Target, a C-type lectin domain-containing protein from Percomorphaceae (the sequence may be one domain of it): PAGWQKFSCSCYLLSERSGSWHSARKHCTDQGADLVVIDSPNEQNFIVSITQYKTWIGLSDIEQEGTWKWVDGTPLTLKYWAPHQPDNKWSTENCVMIRYGGIYWNDGKCEASCQWVCEKQL

Starting binder, a 94-residue minibinder: SYVEESLQPFREVSAEFVKILRSEGFPDLAAEARARQQRLDERFERRYRSLARSGLSDDEKDERRERLLEESGLELKRLNNAFRARAEARRAAQ

A model of the two together, with the target as the first chain:
């Protein structure tokens, strides 16, 4: 498919446009995918290589504030937070983006506008 | 510390990239990449330390730290991508 890039056992798509975390997730699920779940240092390195701007990943505390979960329901273990992150500045919904040259995670308001990466397992 | 926290993600990404190059059969490129990454680390460590010792307000320090994080991430990505391209070229030649 156009724009999808194979890595390991998945295909990835970097969006051409920006949107909220929720609209980004919908875009991914409409295509039989979901927002990327980063579960290894190797995968983080790949995602770093393809991103340039603020980019949503499939991590949020939407279900329970302060409790980070990936879109596949697994809890957060592997972490690449920027210094002093997450700061939980927004008390209701916080979503996670890759920022700062594509190597650090930051939390922000889920309504903010970022590019996103979809992941589809092969 | 402020400086160590600022460099932790940089160091984790750097170490993982070196491991990837080794595992793909490019130990010489891995060693070269590590040396280049260490030079970047040292340069950014000095800049973070200088910022931490500065008399700037907390807000000014936060703003400058964000710029340093952006610069360091971009430079590390450029460096690693150059080594990735060299590894791909070797694979294509085989």
């Amino acid at each position: 498919p156009a724009g999808w890039q194979k890595f390991s056992c998945s295909c990835y798509l970097l969006s051409e446009r920006s949107g909220s975390w929720h609209s980004a997730r919908k875009h991914c699920t409409d295509q039989g995918a979901d927002l990327v779940v980063i579960d290894s240092p190797n995968e983080q390195n790949f995602i770093v290589s393809i991103t340039q701007y603020k980019t949503w990943i499939g991590l949020s505390d939407i279900e329970q504030e302060g409790t980070w979960k990936w879109v596949d329901g697994t809890p957060l273990t592997l972490k690449y937070w920027a210094p002093h992150q997450p700061d939980n500045k927004w008390s209701t919904e916080n979503c996670v983006m890759i920022r700062y040259g594509g190597i650090y995670w930051n939390d922000g308001k889920c309504e903010a506008s970022c590019q996103w990466v979809c992941e589809k397992q092969l | 510390s402020y400086v160590e926290e600022s460099l932790q993600p940089f160091r984790e990404v750097s170490a993982e990239f070196v491991k990837i190059l080794r595992s793909e059969g490019f130990p010489d490129l891995a060693a070269e990449a590590r040396a280049r990454q260490q030079r970047l680390d040292e340069r950014f460590e000095r800049r973070y330390r200088s910022l931490a010792r500065s008399g700037l307000s907390d807000d000014e320090k936060d703003e400058r730290r964000e710029r340093l994080l952006e610069e360091s991430g971009l430079e590390l990505k450029r460096l690693n991508n150059a080594f990735r391209a060299r590894a791909e070229a070797r694979r294509a030649a085989q």

The site on the target combines three surfaces. A helix supplies P41, N42, Q44, N45, F46, V48 and S49. Strands supply R99, I103 and Y104. Loops supply T51, Q52, L78, K79, Y80, W81, P83, H84, Y100 and G101. It is a mixed surface: aromatic rings and a proline, a patch of polar asparagines, and one positive charge at R99.

The starting binder meets it with helices 1 and 3. On helix 1, P9 packs on Y104, the backbone of V13 hydrogen-bonds to N45, E16 packs on P41, N42 and N45, and I20 packs on N42 and N45. On helix 3, E66 forms a salt bridge with R99 and also hydrogen-bonds to and packs on Y100. L69 packs on P83, Y100 and Y104, E70 packs on Y100, and K77 packs on V48 and hydrogen-bonds to the backbone of T51 and G101.

Everything here, structures and outcomes alike, is computed from predicted complexes judged at the binding interface; nothing is measured. Each trial alters the running best, which is at first the starting binder, and a change is carried forward only if the prediction improves.

### Trial 1: position 12

Q: What happens on helix 1 with a change from E to M at position 12?

A: This is a large predicted gain, and M12 is carried forward. E12 makes only slight contact with the target's K79 and Y80, whereas M12 packs against Y80. Nearby, binder E5 now packs on P83 and hydrogen-bonds to the backbone of H84, and P9 reaches Y80. K77 loses its hydrogen bond to the backbone of G101. A likely reason is that a nonpolar side chain suits the aromatic Y80 better than a charged one.

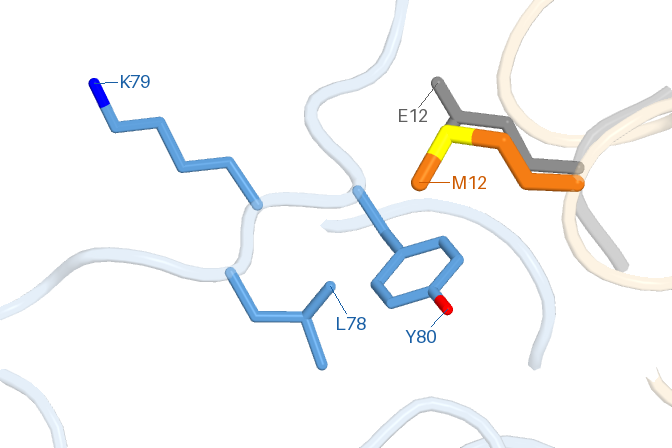
E to M at position 12, with the old side chain in gray, the new one in orange and target residues L78, K79 and Y80 in blue. The close-ups each come from a single predicted structure, whose polar contacts are dashed; the text goes by what most predictions agree on, which may be fewer bonds.

### Trial 2: positions 17, 20 and 74

Q: What if F becomes W at position 17 and I becomes Q at position 20, both on helix 1, while L becomes F at position 74 on helix 3?

A: The trio is predicted to weaken binding by a wide margin, so the running best stands. I20 packs on target N42 and N45; Q20 packs on P41 and hydrogen-bonds to N42. F17 lies at the edge of N45, W17 at the edge of Y80, and position 74 packs on G101 either way. The whole binder shifts: Y2 and E5 leave P83, and E5 loses the backbone of H84, while E16 finds L78, F44 finds P83 and E45 hydrogen-bonds to H84. The lost helix 1 contacts may contribute, but no single change can be blamed.

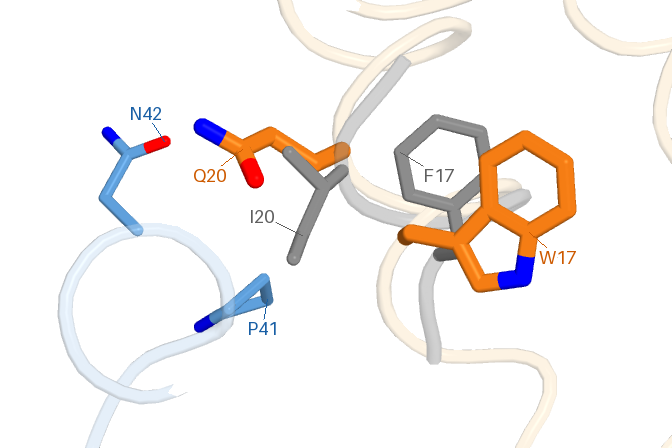
I to Q at position 20 and F to W at position 17, shown with target residues P41 and N42.

### Trial 3: position 70

Q: On helix 3, what does a change from E to M at position 70 do?

A: The prediction hardly moves, and E70 stays in the running best. E70 packs on the target's Y100; M70 packs on Y100 and G101. F10 also gains I103, and K77 gains G102. Against that, E66 loses both its hydrogen bond to Y100 and its packing there, and P9 loses Y80. The gains and losses may roughly cancel.

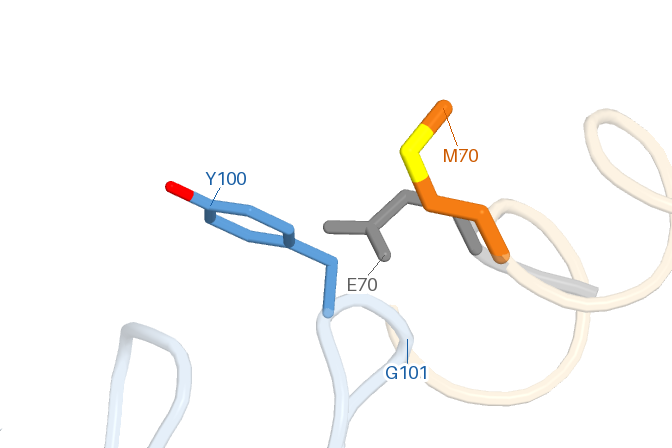
E to M at position 70, shown with target residues Y100 and G101.

### Trial 4: positions 6, 10 and 16

Q: Three changes fall on helix 1: S to I at position 6, F to L at position 10, and E to W at position 16. How does the design fare?

A: It comes out behind in the prediction, and none of the three is kept. E16 packs on target P41, N42 and N45; W16 keeps N45 but trades the other two for F46 and S49. I6 adds packing on P83 and keeps the backbone hydrogen bond to Y104, and L10 packs on I103, where F10 has only marginal contact. E70 and K77 gain hydrogen bonds, but E5 loses P83 and the backbone of H84, and P9 loses Y80. The bulk of W16 may disturb the fit, though the trial cannot separate it from the other changes.

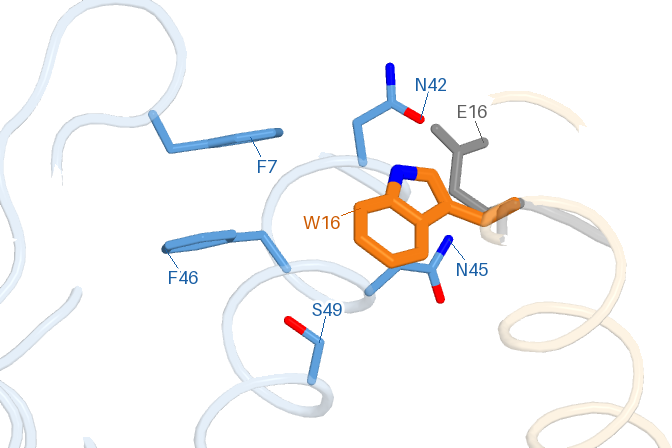
E to W at position 16, shown with target residues F7, N42, N45, F46 and S49.

### Trial 5: position 69

Q: What follows from a change from L to H at position 69, on helix 3?

A: The change is predicted to destabilize the complex severely, so L69 stays. L69 packs on the target's P83, Y100 and Y104. With H69, the prediction cannot settle on a reliable placement, so there are no new contacts to interpret. A plausible reason is that the more polar histidine is a poor replacement for leucine in this largely nonpolar spot.

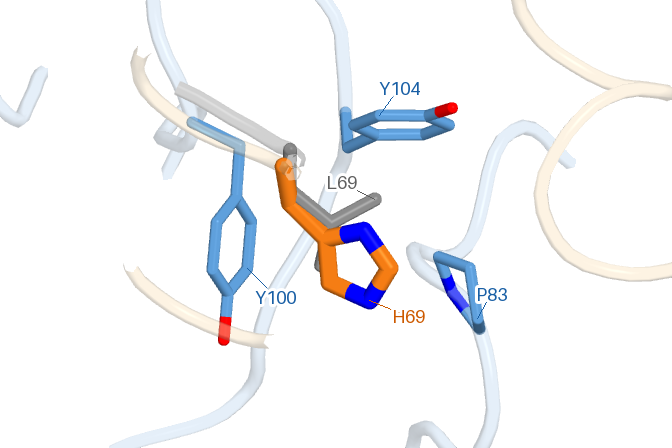
L to H at position 69, shown with target residues P83, Y100 and Y104.

### Trial 6: positions 8, 16 and 88

Q: Helix 1 takes Q to R at position 8 and E to N at position 16, and helix 3 takes E to R at position 88. What is the result?

A: The design comes out clearly ahead in the prediction, and all three changes join the running best. E16 packs on target P41, N42 and N45; N16 packs on P41 and hydrogen-bonds to both asparagines. R8 only grazes K79, and position 88 has no steady target contact before or after. R84, itself unchanged, gains a hydrogen bond to the backbone of N45. The small polar N16 probably suits the asparagine patch, but the gain belongs to the set.

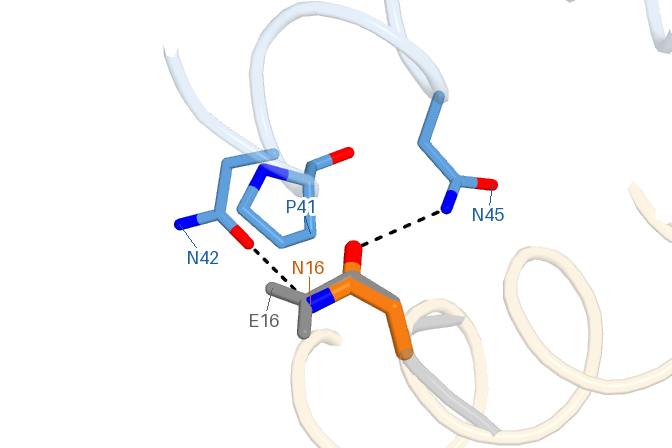
E to N at position 16, shown with target residues P41, N42 and N45.

### Trial 7: position 6

Q: What does S to H at position 6, on helix 1, bring?

A: There is essentially no predicted change, and S6 remains. H6 keeps the backbone hydrogen bond to the target's Y104 and adds packing on P83, but Y2 loses its own packing on P83. One contact seems simply to replace the other.

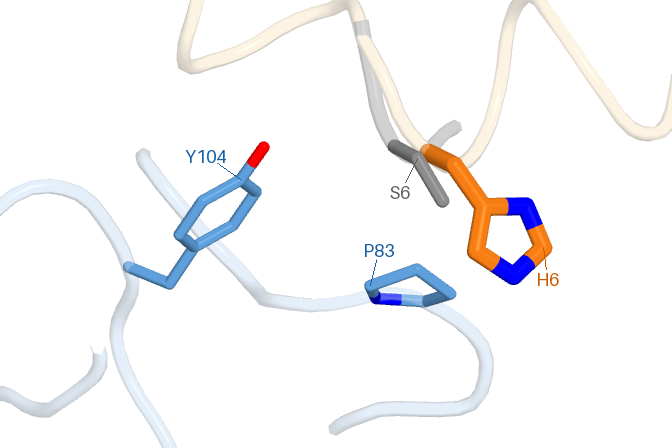
S to H at position 6, shown with target residues P83 and Y104.

### Trial 8: position 9

Q: Still on helix 1, what if P becomes L at position 9?

A: A large predicted loss follows, so P9 is retained. P9 packs on target Y80 and Y104; L9 gives up Y80 and packs on A82, P83 and Y104. The backbone hydrogen bond to Y104 passes from S6 to F10, and V13 loses both its backbone hydrogen bond to N45 and its packing on Y80. E70 gains hydrogen bonds to the backbone of Y100 and G101. Losing Y80 at two positions may outweigh these additions.

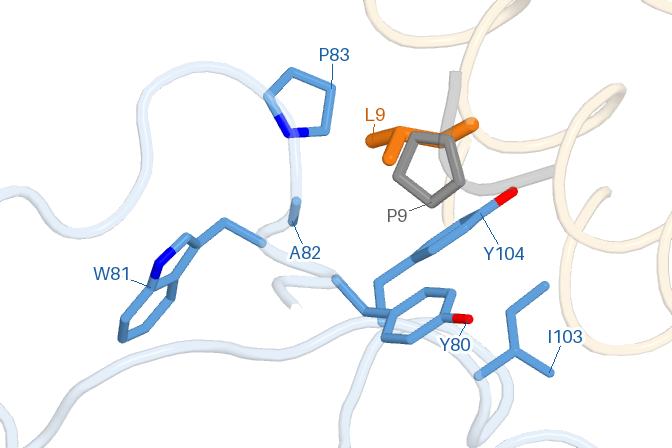
P to L at position 9, shown with target residues Y80, W81, A82, P83, I103 and Y104.

### Trial 9: positions 70, 76 and 81

Q: Helix 3 is trimmed at three places: E to V at position 70, L to A at position 76, and N to A at position 81. What is the effect?

A: The trio is predicted to weaken binding greatly, and the running best is unchanged. V70 still packs on the target's Y100, and position 76 stays at the fringe of I103, while A81 loses a faint contact with S49. Elsewhere, E5 loses its hydrogen bond to the backbone of H84 and E66 loses its hydrogen bond to Y100. K77 gives up packing on V48 for I103 and a hydrogen bond to the backbone of V48, and N16 gains one to the backbone of P41. The lost polar contacts may matter, but the three changes cannot be told apart.

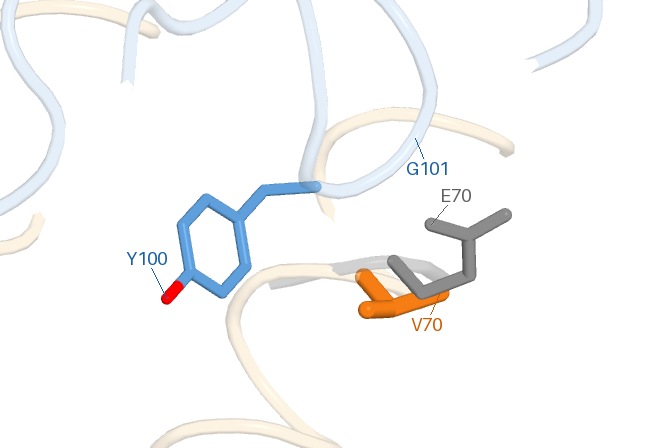
E to V at position 70, shown with target residues Y100 and G101.

### Trial 10: positions 8, 69 and 73

Q: How does the design respond to R to I at position 8 on helix 1, with L to F at position 69 and G to S at position 73 on helix 3?

A: It falls far behind in the prediction, and nothing is carried forward. F69 keeps target P83, Y100 and Y104 and adds A82. S73 hydrogen-bonds to the backbone of Y100 and packs on I103 and Y104, and K77 gains the backbone of G101. I8 loses the faint touch on K79, E5 loses P83 and the backbone of H84, and V13 loses its backbone hydrogen bond to N45. Contacts gained on helix 3 may come at the expense of helix 1, though which change is responsible stays open.

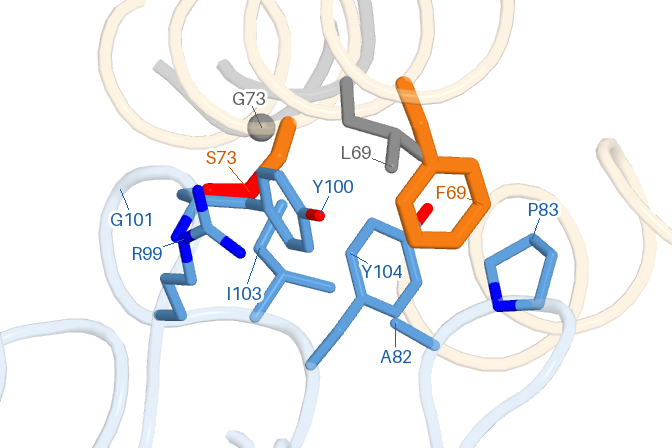
L to F at position 69 and G to S at position 73, shown with target residues A82, P83, R99, Y100, G101, I103 and Y104.

### Trial 11: positions 5, 6 and 16

Q: What if helix 1 takes E to W at position 5, S to I at position 6, and N to Q at position 16?

A: Together they are predicted to destabilize the complex strongly, and the running best holds. E5 packs on target P83 and hydrogen-bonds to the backbone of H84; W5 has no steady contact at all. I6 adds P83 to the backbone hydrogen bond with Y104. Q16 keeps P41 and the hydrogen bond to N42, but only packs on N45. Y2 swaps P83 for a hydrogen bond to H84. Losing E5's contacts is a likely contributor, not an isolated cause.

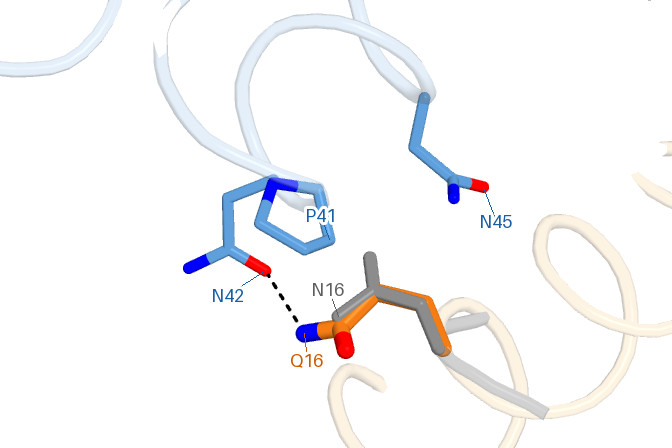
N to Q at position 16, shown with target residues P41, N42 and N45.

### Trial 12: positions 6, 13 and 70

Q: Helix 1 takes S to E at position 6 and V to E at position 13, and helix 3 takes E to T at position 70. What comes of it?

A: Another large predicted loss, with none of the changes kept. V13 packs on target Y80 and I103 and makes a backbone hydrogen bond to N45; E13 retains only I103. E6 hydrogen-bonds to H84 but gives up the backbone bond to Y104, and T70 still packs on Y100. Y2 and E5 both leave P83, and E5 loses the backbone of H84, while P9 gains P83 and K77 the backbone of V48. A charge at position 13 probably sits badly beside nonpolar neighbors, but the trial does not isolate it.

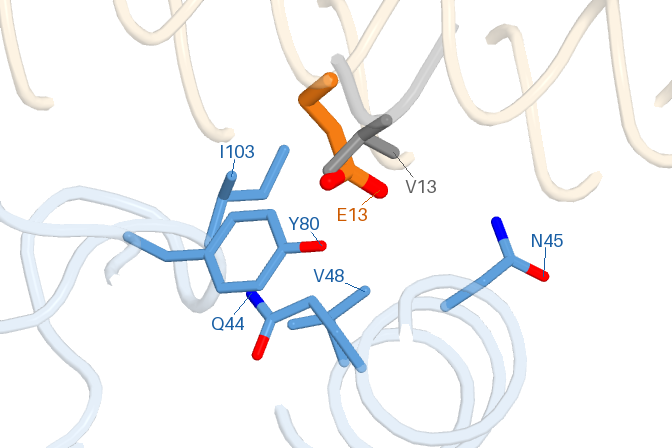
V to E at position 13, shown with target residues Q44, N45, V48, Y80 and I103.

### Trial 13: positions 48, 70 and 80

Q: What happens with Y to Q at position 48 on helix 2, plus E to M at position 70 and N to L at position 80 on helix 3?

A: The set is predicted to strengthen binding clearly, and all three changes are carried forward. M70 packs on the target's Y100, as E70 does. Q48 drops a marginal contact with Y104, and L80 skims V48 as well as N45. S6 gains packing on P83. N16 trades its hydrogen bond to N45 for one to the backbone of P41, and V13 loses its backbone hydrogen bond to N45. These modest shifts do not explain the gain, nor does the trial show which change matters.

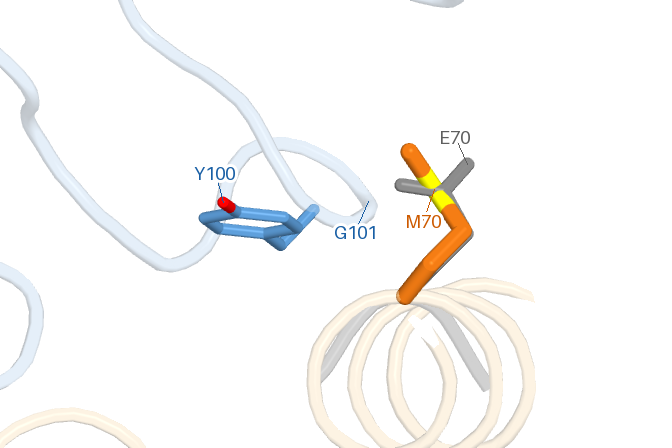
E to M at position 70, shown with target residues Y100 and G101.

### Trial 14: position 69

Q: L to F at position 69 now comes alone. How does it do?

A: It is predicted to weaken binding by a large amount, so L69 stays. F69 packs on the same three target residues, P83, Y100 and Y104. The only listed loss is L74's packing on G101. The larger ring may fit less well here, but the contacts alone do not account for the size of the loss.

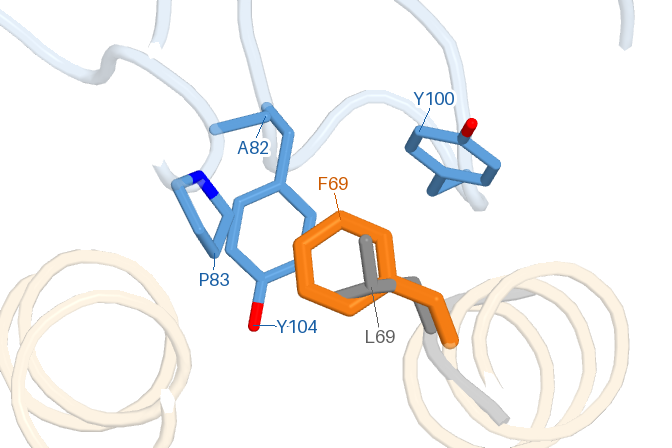
L to F at position 69, shown with target residues A82, P83, Y100 and Y104.

### Trial 15: positions 8, 16 and 70

Q: What do R to L at position 8 and N to G at position 16, on helix 1, do alongside M to A at position 70 on helix 3?

A: The design drops far behind in the prediction, and the running best is untouched. N16 packs on target P41 and hydrogen-bonds to its backbone and to N42; G16 merely skirts N42 and N45. M70 packs on Y100, while A70 makes only weak contact with Y100 and G101. L8 loses the touch on K79, and V13 regains its backbone hydrogen bond to N45. Removing side chains at positions 16 and 70 likely leaves too little contact, though their shares are unknown.

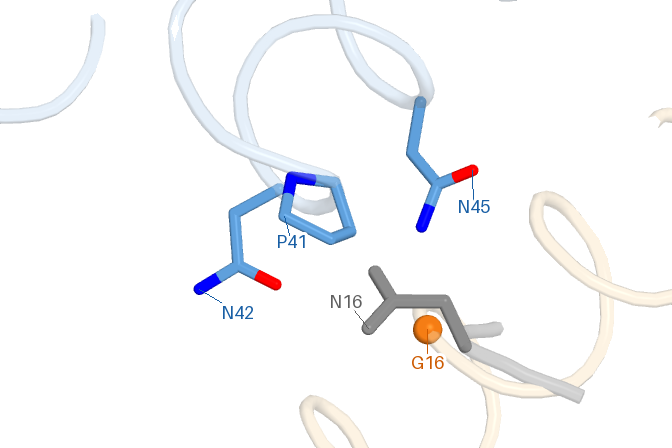
N to G at position 16, shown with target residues P41, N42 and N45.

### Trial 16: positions 17, 66 and 69

Q: What if F becomes L at position 17 on helix 1, while E becomes W at position 66 and L becomes I at position 69 on helix 3?

A: The prediction shows a large loss, and all three are dropped. E66 has a salt bridge with the target's R99 and a hydrogen bond to Y100; W66 has neither, and packs on A82, P83 and Y100. I69 keeps the three partners of L69, and position 17 stays at the margin of N45. N16 moves its hydrogen bonding from P41 and N42 to N45, I20 loses N45, and V13 gains a backbone hydrogen bond there. Leaving R99 without its opposite charge is a probable cost, but it is not tested alone.

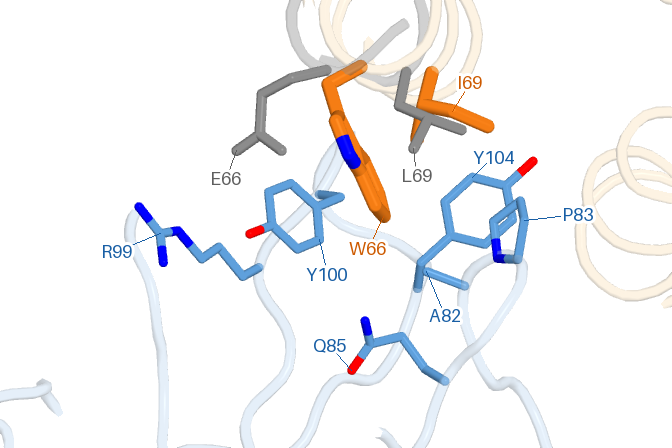
L to I at position 69 and E to W at position 66, shown with target residues A82, P83, Q85, R99, Y100 and Y104.

### Trial 17: positions 5, 13 and 66

Q: Helix 1 takes E to M at position 5 and V to A at position 13, and helix 3 takes E to K at position 66. Does the complex hold?

A: The changes are predicted to destabilize it heavily, and they are not kept. In the running best, E5 packs on target P83 and hydrogen-bonds to the backbone of H84, V13 packs on Y80 and I103, and E66 pairs with R99 and Y100. For the variant, no trustworthy arrangement emerges, so its contacts cannot be read. K66 would put a positive charge where E66 meets the positive R99, a likely problem, but the other two changes may also contribute.

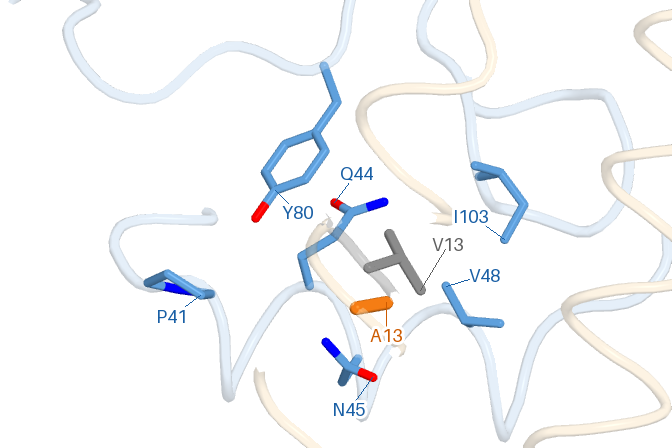
V to A at position 13, shown with target residues P41, Q44, N45, V48, Y80 and I103.

### Trial 18: position 16

Q: Finally, what does N to H at position 16, on helix 1, do by itself?

A: It comes out behind in the prediction, a plain loss, and N16 stays. H16 packs on target P41 and N42 and keeps the hydrogen bond to N42, but the one to the backbone of P41 is gone. The bulkier ring may suit this patch less well than the compact asparagine.

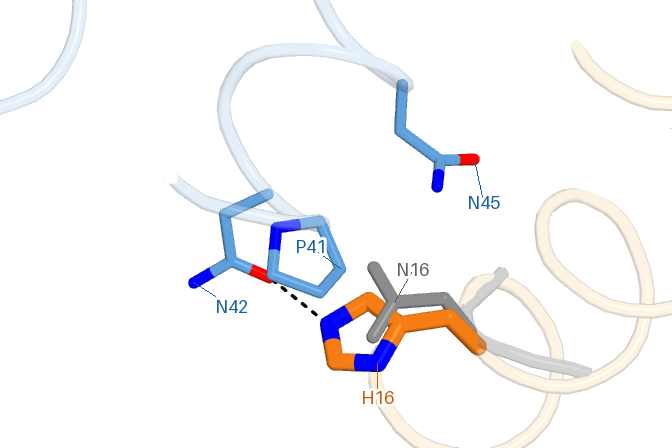
N to H at position 16, shown with target residues P41, N42 and N45.

### The final design

The overall best is the running best from trial 13. It carries R8, M12, N16, Q48, M70, L80 and R88, and is predicted to bind far better than the starting binder, with a confidently modelled interface.

Final binder: SYVEESLRPFRMVSANFVKILRSEGFPDLAAEARARQQRLDERFERRQRSLARSGLSDDEKDERRERLLMESGLELKRLLNAFRARARARRAAQ

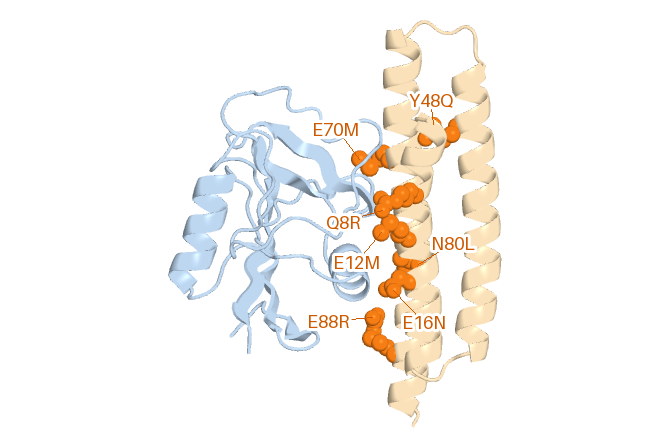
The whole final complex, with the target in pale blue, the binder in pale orange and the side chains that differ from the start as orange spheres.

### What this target wants from a binder

The predictions favor a nonpolar face on helix 1 against Y80, with M12 the clearest case because it is tested alone. P9 belongs to the same face, and its change to L alone is costly. V13 also packs there, and both E and A at that position appear only in losing sets.

Against P83, Y100 and Y104, the predictions favor leucine at position 69. H and F each lose heavily alone, and I loses in company. F and I keep the same contacts, so touching the right residues is not enough.

Near P41 and N42, they favor a compact polar side chain at position 16. N arrives in a winning set, H loses alone, and W, Q and G lose in sets.

For R99 and Y100, a negative side chain at position 66 looks valuable, since W and K both appear in large losses. E5, which reaches P83 and the backbone of H84, also looks worth keeping, with the same caution about combined changes.

Position 70 is more tolerant: M matches E when tested alone and later joins a winning set, while the smaller V, T and A appear only in losing ones. At position 6, H is neutral, and I and E occur only in losing sets. The separate effects of R8, Q48, L80 and R88 remain unknown.

What to avoid, then, is polarity or extra bulk at position 69, bulk at position 16, and loss of the negative charge facing R99.